The target is a RimJ/RimL family protein N-acetyltransferase from Chloroflexota, or possibly one domain of it.

Target sequence: MFSHRIGEDTELRFHHERHADELFVLVDRNRAYLRKWFPWLDGTVTADDGRGLIKVLLESFGRGELPLLGIWHLGKLVGTVGFTRVNSSNTAAKIGCWISEDQQGKGLITRACTAMIAYGFNELDNNRIVIRTAVDNLPSRAVPECLGFTYEGTECQSEWHYDHFKDVAAYSMLADEWRNLEQS

Starting minibinder: MSRDEHIEIVALIADKVDDKMSDMKKVNKFIMSLWDNATEEEVKRVKELLKTKEGRKELLKGIREAR

Computed backbone of the complex, before any changes:
């Protein structure tokens, strides 16, 4: 199985259909929390929706899309990380990441994002990586800020969220900036 | 190759053939070539290789050595 260790007890793993039920349970247990920040949640209602999602992710990877990976901590699936949009003409990608509410404050998101950023720059030759999050999601904003991303501004009403628009904070990292940070 | 066959091959390669995240770009290229260009006989050969440990090792070597 494609995997990458990001700590003694933590690894990123490729999603597999045999874990569809575990992924659904993870989403369902965190539904109120995830619905606050992510617009896709109402489409994941049953375990069959979880299997359907994994099938779509596998198909997308097989057609050249970037991988979405599970975050595994202490042998349990606790979140996801990956590229949620790729613009190969502009050598740019967007990273999305979330983790179970009860697993926050352990540095897992930062370590998972660092691994995906390194992959995007070093293996995919991306020039630009973006993190976008709601302006009022302060914990999520702390991630690109901690990683040294440049705040590019607020994208007014740029995301439809079930029944209203949200303002989005946009953060970026350039390949040359990343290489400089790795040297320090 | 059918969509379901393609998805099954992706899942098997990612699960059983290759375990290094640094190979994902080469795996993408290989899988895309199966979807875009492979003959029915080439797809059968890949599915046959996936059945055994020795076949999976041979397939991994080919993926890693591809341009």
């Amino acid at each position: 199985m494609f995997s990458h260790r990001i700590g003694e007890d933590t690894e990123l793993r490729f999603h597999h259909e045999r874990h569809a039920d575990e992924l659904f349970v993870l989403v369902d247990r965190n539904r109120a929390y995830l619905r606050k920040w992510f617009p896709w949640l109402d489409g994941t209602v049953t375990a069959d929706d979880g299997r359907g999602l994994i099938k779509v992710l596998l198909e997308s990877f097989g057609r050249g899309e970037l991988p979405l990976l599970g975050i595994w901590h202490l042998g349990k699936l606790v979140g996801t990380v990956g590229f949620t949009r790729v613009n190969s003409s502009n050598t740019a990608a967007k990273i999305g990441c979330w983790i179970s509410e009860d697993q926050q404050g352990k540095g897992l998101i930062t370590r998972a994002c660092t691994a995906m950023i390194a992959y995007g720059f070093n293996e995919l030759d991306n020039n630009r990586i973006v993190i976008r999050t709601a302006v009022d999601n302060l914990p999520s904003r702390a991630v690109p800020e901690c990683l040294g991303f440049t705040y590019e501004g607020t994208e007014c009403q740029s995301e439809w969220h079930y029944d209203h628009f949200k303002d989005v904070a946009a953060y970026s990292m350039l390949a040359d900036e990343w290489r400089n940070l790795e040297q320090s | 190759m059918s969509r379901d066959e393609h998805i099954e091959i992706v899942a098997l390669i990612a699960d059983k053939v290759d375990d290094k995240m640094s190979d994902m770009k080469k795996v993408n290229k290989f899988i895309m070539s199966l979807w875009d260009n492979a003959t029915e006989e080439e797809v059968k050969r890949v599915k046959e290789l996936l059945k055994t440990k020795e076949g999976r090792k041979e397939l991994l070597k080919g993926i890693r050595e591809a341009r």

All structures and changes in binding described here are predictions, not measurements.

If I introduce A14→I + S22→K + M32→W into the starting binder, our first baseline, does binding go down? No, it is predicted to hold steady, and the baseline stays. In helix 1, I14 gains the target's L58 and F61 but loses alanine's backbone hydrogen bond to target F2. In helix 2, K22 remains peripheral, while W32 keeps target R63 and loses G64. Gains and losses may cancel.

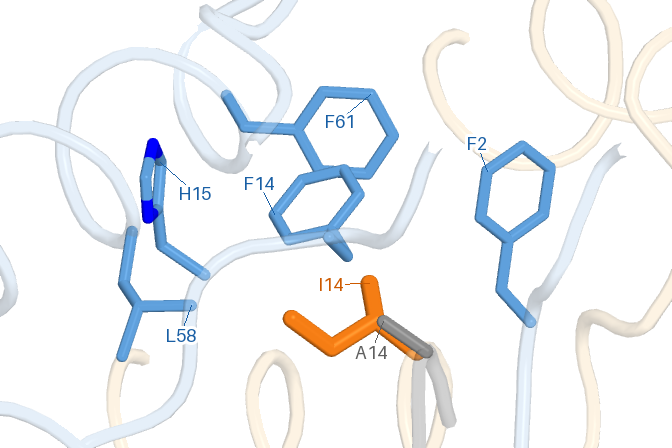
A14→I near target F2, F14, L58 and F61, with the old side chain gray, the new one orange and target residues blue. These views use one predicted model apiece and draw its polar contacts as dashes; a bond that most other predictions lack is treated as absent in the text.

I7→Q + A14→L + I31→L: keep or toss, binding-wise? Keep; predicted binding improves greatly, making this mutant the baseline. L14 reaches the target's F61 while retaining F14 and the backbone bond to F2. In helix 1, Q7 gives up snug contact with target K55, L58 and E59; in helix 2, L31 still rests on target F61 and G62. Leucine's hydrophobic reach at 14 is a plausible cause, though no mutant isolates it.

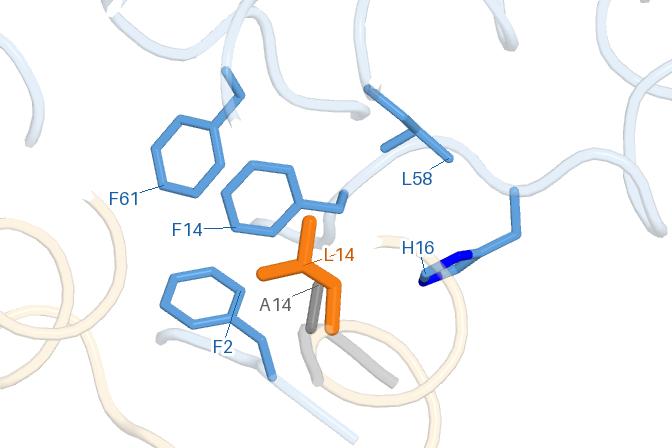
A14→L among target F2, F14, H16, L58 and F61.

Would R3→K + D15→G + M21→F be a step backward? Yes, predicted binding worsens sharply, with no reliable pose. In the baseline, helix 1 residues R3 and D15 form salt bridges to target E59 and R18, respectively, and M21 in helix 2 lies against target F2, H4 and Y119. Glycine removes a charge and may loosen the helix, but blame cannot be assigned.

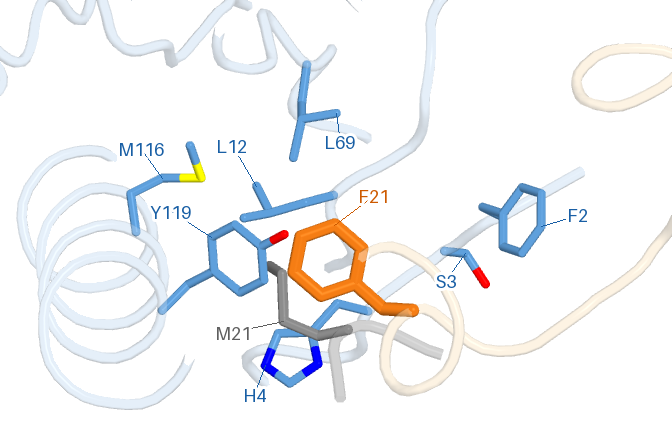
M21→F with target F2, H4, M116 and Y119 nearby.

Does R3→Y + V10→A + L31→H make a better or a worse binder? A much worse one, by prediction, and its placement is uncertain. Tyrosine cannot form R3's salt bridge with target E59. Alanine shrinks the helix 1 side chain that met target L58 and G62, and histidine brings polarity beside target F61. Any of these could hurt.

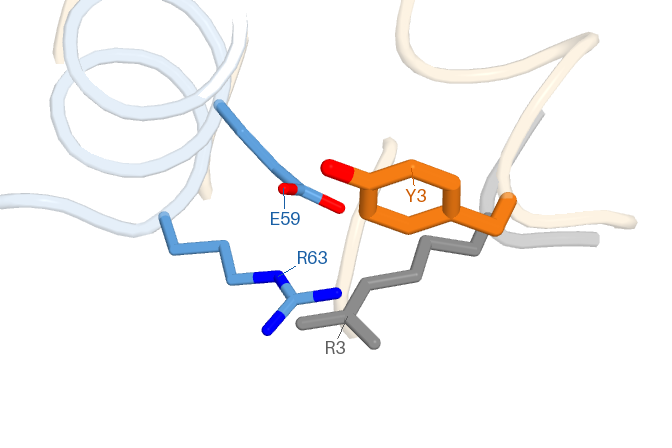
R3→Y beside target E59 and R63, with the mutant overlaid on the baseline's pose.

If I introduce W35→Y, does binding drop? No, the prediction is about level, so W35 stays. Either ring at this helix 2 position lies against the target's R63. Aromatic faces pair well with arginine, and the smaller one appears sufficient.

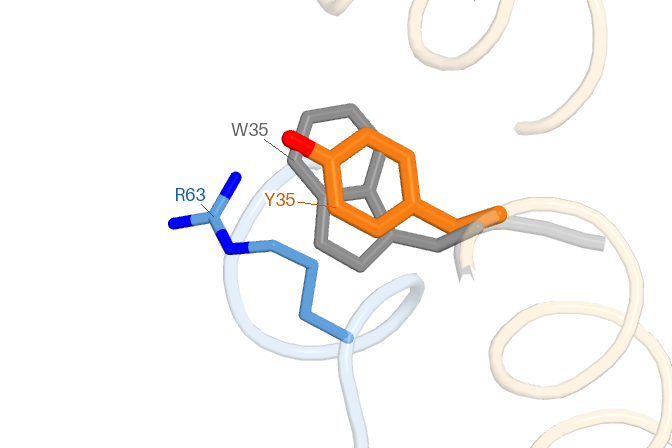
W35→Y next to target R63.

Keep or toss L14→T + M21→F? Toss; computed binding worsens. T14 retains leucine's target partners, and F21 adds target A115 to those of methionine, so the contacts do not explain the decline. Threonine's polarity or phenylalanine's rigidity might suit these largely hydrophobic surroundings less well.

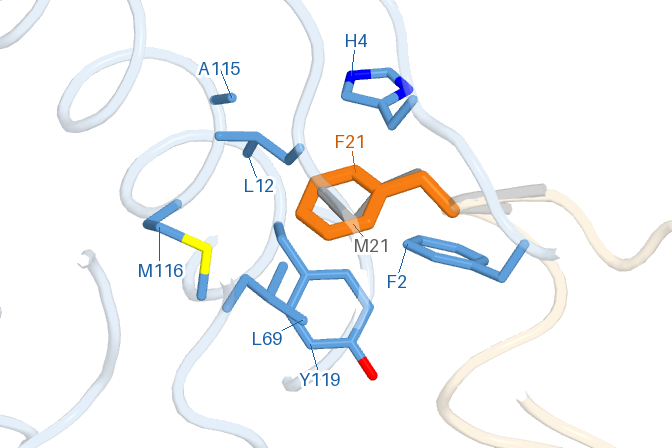
M21→F among target F2, H4, A115 and Y119.

Would L14→I + K25→Q set this binder back? Yes, a long way, in the prediction. I14 gains target L58 but loses the backbone bond to F2, as does the binder's V17. In helix 2, Q25 keeps target Y119 and L124 but lacks lysine's hydrogen bond to the E123 backbone. Looser anchoring may contribute, though I14 lost the same bond in the first mutant without a net penalty.

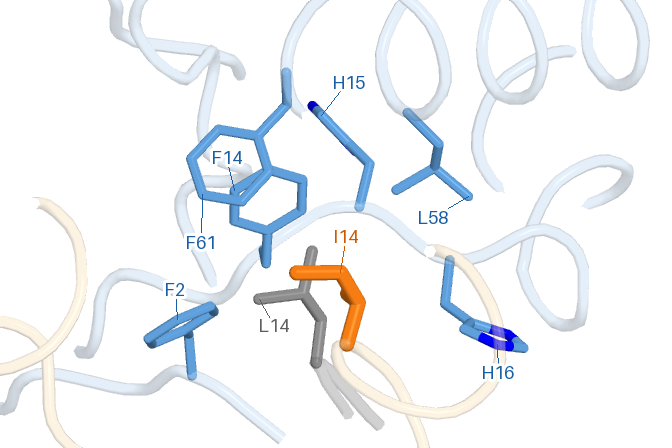
L14→I near target F2, F14, L58 and F61.

Could you assess whether A11→Y + L14→I gives a better or a worse binder? A worse one is predicted. In helix 1, A11 only grazes target H16 and L58, whereas Y11 presses against L58 and hydrogen-bonds to E17. I14 keeps its backbone bond this time but trades target F61 for L58. That trade, or tyrosine's bulk, may outweigh the new contacts.

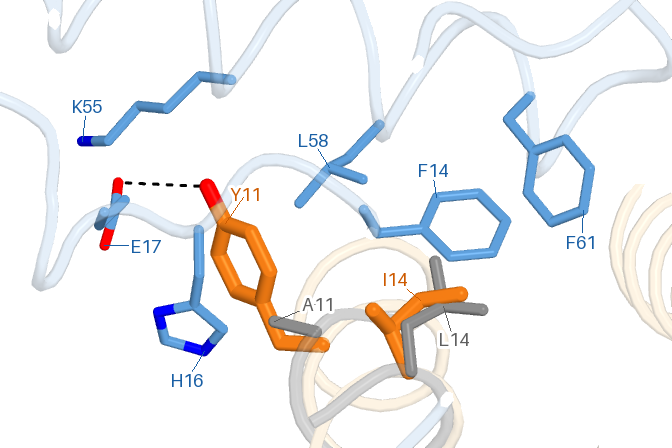
A11→Y + L14→I with target F14, E17, L58 and F61.

If I make V10→L, does binding go down? Yes, it is predicted to drop steeply. Valine meets the target helix at L58 and G62, while leucine keeps only L58. This lone replacement suggests a close fit in which shape matters as much as hydrophobicity.

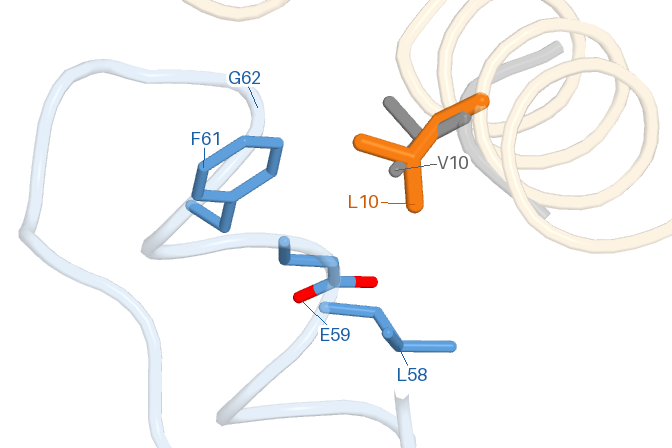
V10→L facing target L58, E59, F61 and G62.

Q7→V + L14→Y + D19→I: keep or toss? Toss; modelled binding weakens. V7 settles against target L58 and E59, and I19, in the binder's loop, touches target F2 as aspartate did. Y14 exchanges target F61 for F2, while the binder's V17 loses its backbone bonds to target M1 and F2. The larger ring may disturb this junction, but its effect is not isolated.

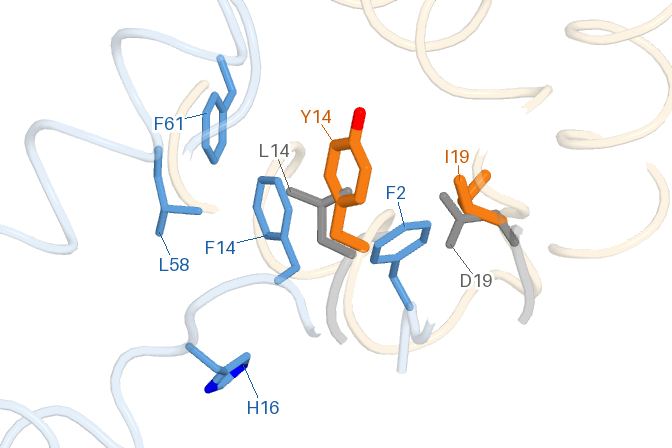
L14→Y + D19→I around target F2, F14 and F61.

Would M24→L be a step backward? No, it is a predicted step forward and becomes the baseline. In helix 2, L24 keeps the target's F2, F14 and Y119 but lacks methionine's contacts with F61 and P67. The contacts therefore do not explain the gain; perhaps the less flexible leucine settles more readily among these aromatic rings.

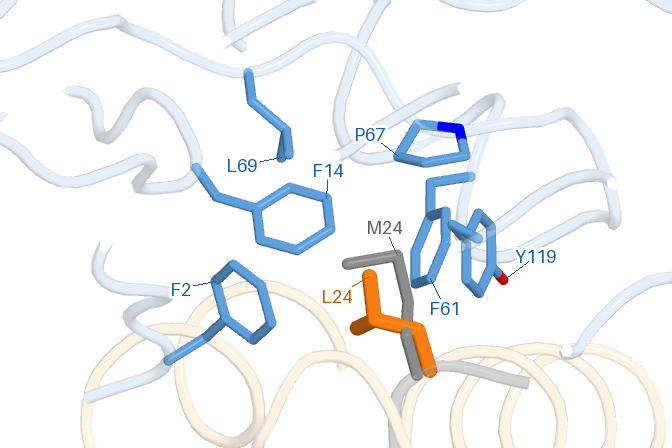
M24→L amid target F2, F14, F61, P67 and Y119.

Is the binder better or worse with D18→E + N28→Q? Neither; predicted binding stays comparable, and the baseline stands. In the loop, E18 loses aspartate's hydrogen bond to the target's M1 backbone. In helix 2, Q28 keeps asparagine's bond to the target's F61 backbone and adds one to E65. These shifts may offset each other.

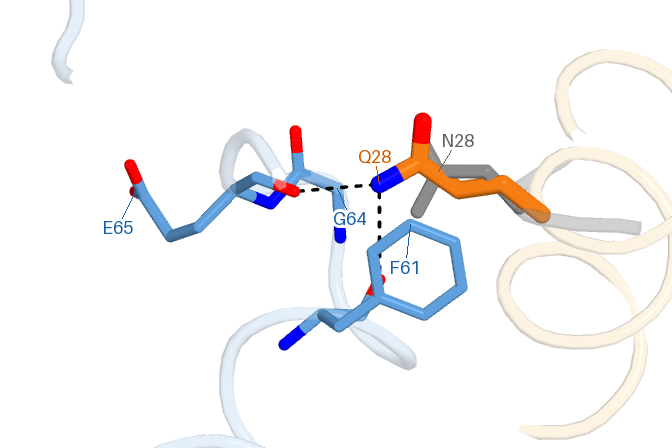
N28→Q beside target F61, G64 and E65.

If I introduce Q7→E + V10→H + S22→T, does binding fall? Yes, the prediction falls sharply, and no dependable pose emerges. Q7 and S22 had only brushed target K55 and E123, respectively, whereas V10 fitted against L58 and G62. A bulky, polar histidine there is the natural suspect, although E7 might also repel target E59.

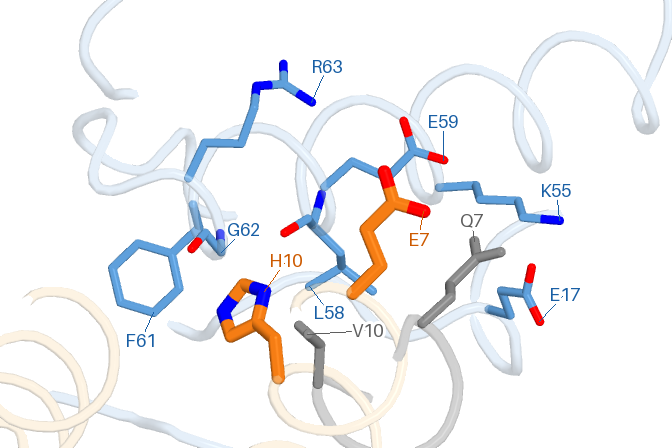
Q7→E + V10→H near target K55, L58, E59 and G62.

Keep or toss K20→Y + M21→A? Toss; binding is predicted to suffer badly. In the loop, Y20 leans on the target's F2, which lysine hardly reached. A21 keeps F2 but loses target H4 and Y119. Stripping away methionine's long hydrophobic side chain probably costs more than the ring supplies.

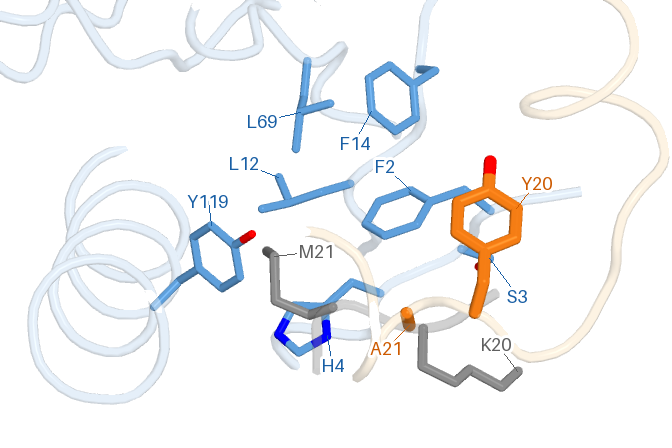
K20→Y + M21→A near target F2, H4 and Y119.

Would Q7→I + D19→F set the binder back? No, predicted binding advances, and this mutant becomes the baseline. I7 restores close contact with target L58 and E59. F19 meets target F2 with an aromatic ring in place of a charge, and the binder's L24 shifts from F2 toward F61 and P67. Better hydrophobic matching may explain the gain, but neither replacement earns sole credit.

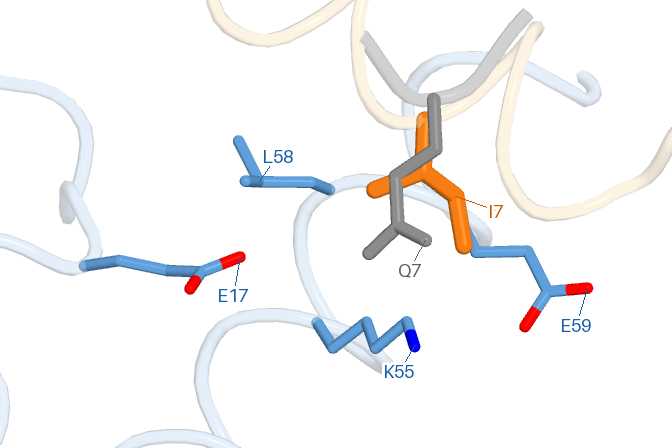
Q7→I alongside target K55, L58 and E59.

Does V17→F + K25→N yield a better or a worse binder? Neither; the predictions are comparable, so neither replacement is kept. Loop residue V17 has no stable target contact in this baseline, and F17 merely skims target M1 and F2. N25 retains contact with target L124 and the hydrogen bond to Y119. That bond uses the binder's backbone, which may be why lysine seems dispensable.

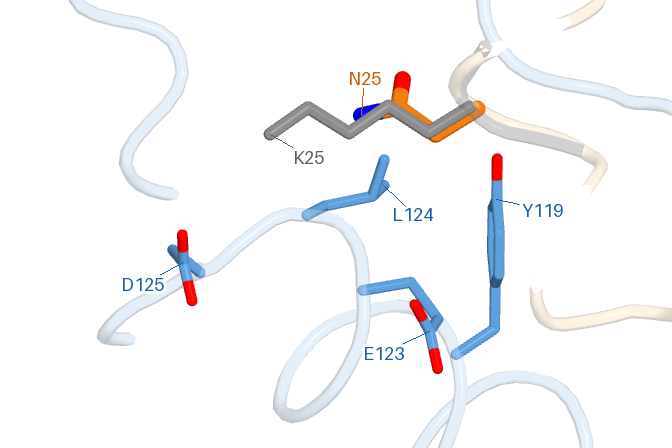
K25→N near target Y119, E123, L124 and D125.

If I introduce N28→D, does binding go down? Yes, it drops in the prediction, so N28 stays. D28 still touches the target's F61 but loses G64 and the hydrogen bond to the F61 backbone. Asparagine and glutamine can donate a hydrogen to a backbone carbonyl and charged aspartate cannot, which likely explains the loss.

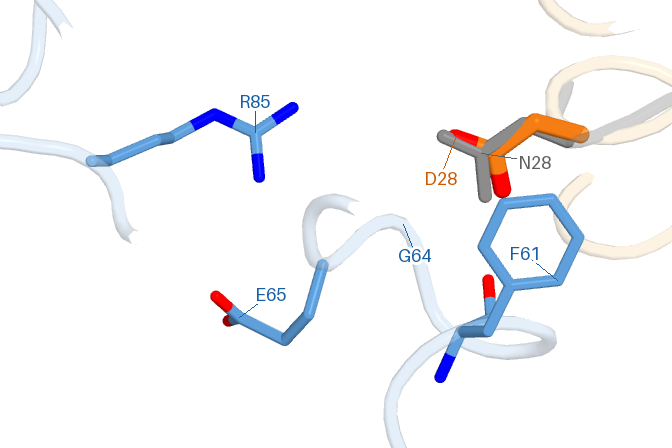
N28→D beside target F61, G64 and E65.

The best design overall carries A14→L + D19→F + M24→L + I31→L, with position 7 back at isoleucine. It is predicted to bind far better than the starting binder, with a confidently modelled interface.

Final sequence: MSRDEHIEIVALILDKVDFKMSDLKKVNKFLMSLWDNATEEEVKRVKELLKTKEGRKELLKGIREAR

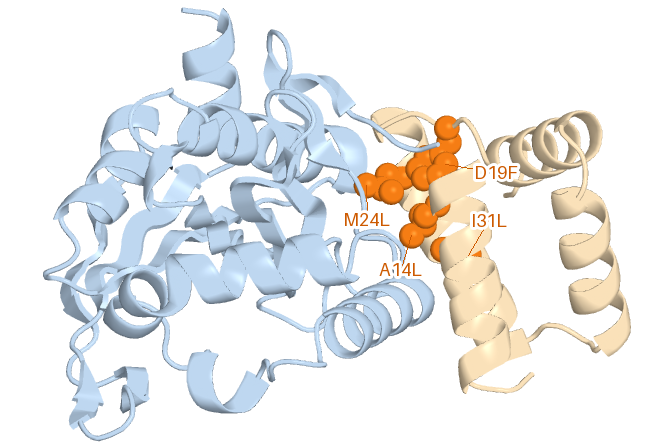
The whole final complex, with the target pale blue, the binder pale orange and side chains that differ from the start as orange spheres.

The predictions favor well-fitted hydrophobic side chains against the target's F2, F14, L58, F61 and Y119. On the binder, that means compact valine at 10 and leucine at 24, both supported by single replacements. Leucine at 14, methionine at 21, I7, F19 and L31 complete this surface, though they were tested only in combinations.

Around that core, the predictions favor a neutral amide at binder position 28 to bond with the target's F61 backbone, and accept tryptophan or tyrosine at 35 against target R63. The best design also keeps salt bridges from R3 to target E59 and D15 to target R18, plus backbone bonds from L14, D15 and K25 to target F2, M1 and Y119, respectively.

The clearest things to avoid are leucine at binder position 10 and aspartate at 28. Combined mutants also caution against alanine or histidine at 10, alanine or phenylalanine at 21, and trading L14 for isoleucine, threonine or tyrosine. Extra contacts alone do not ensure better predicted binding.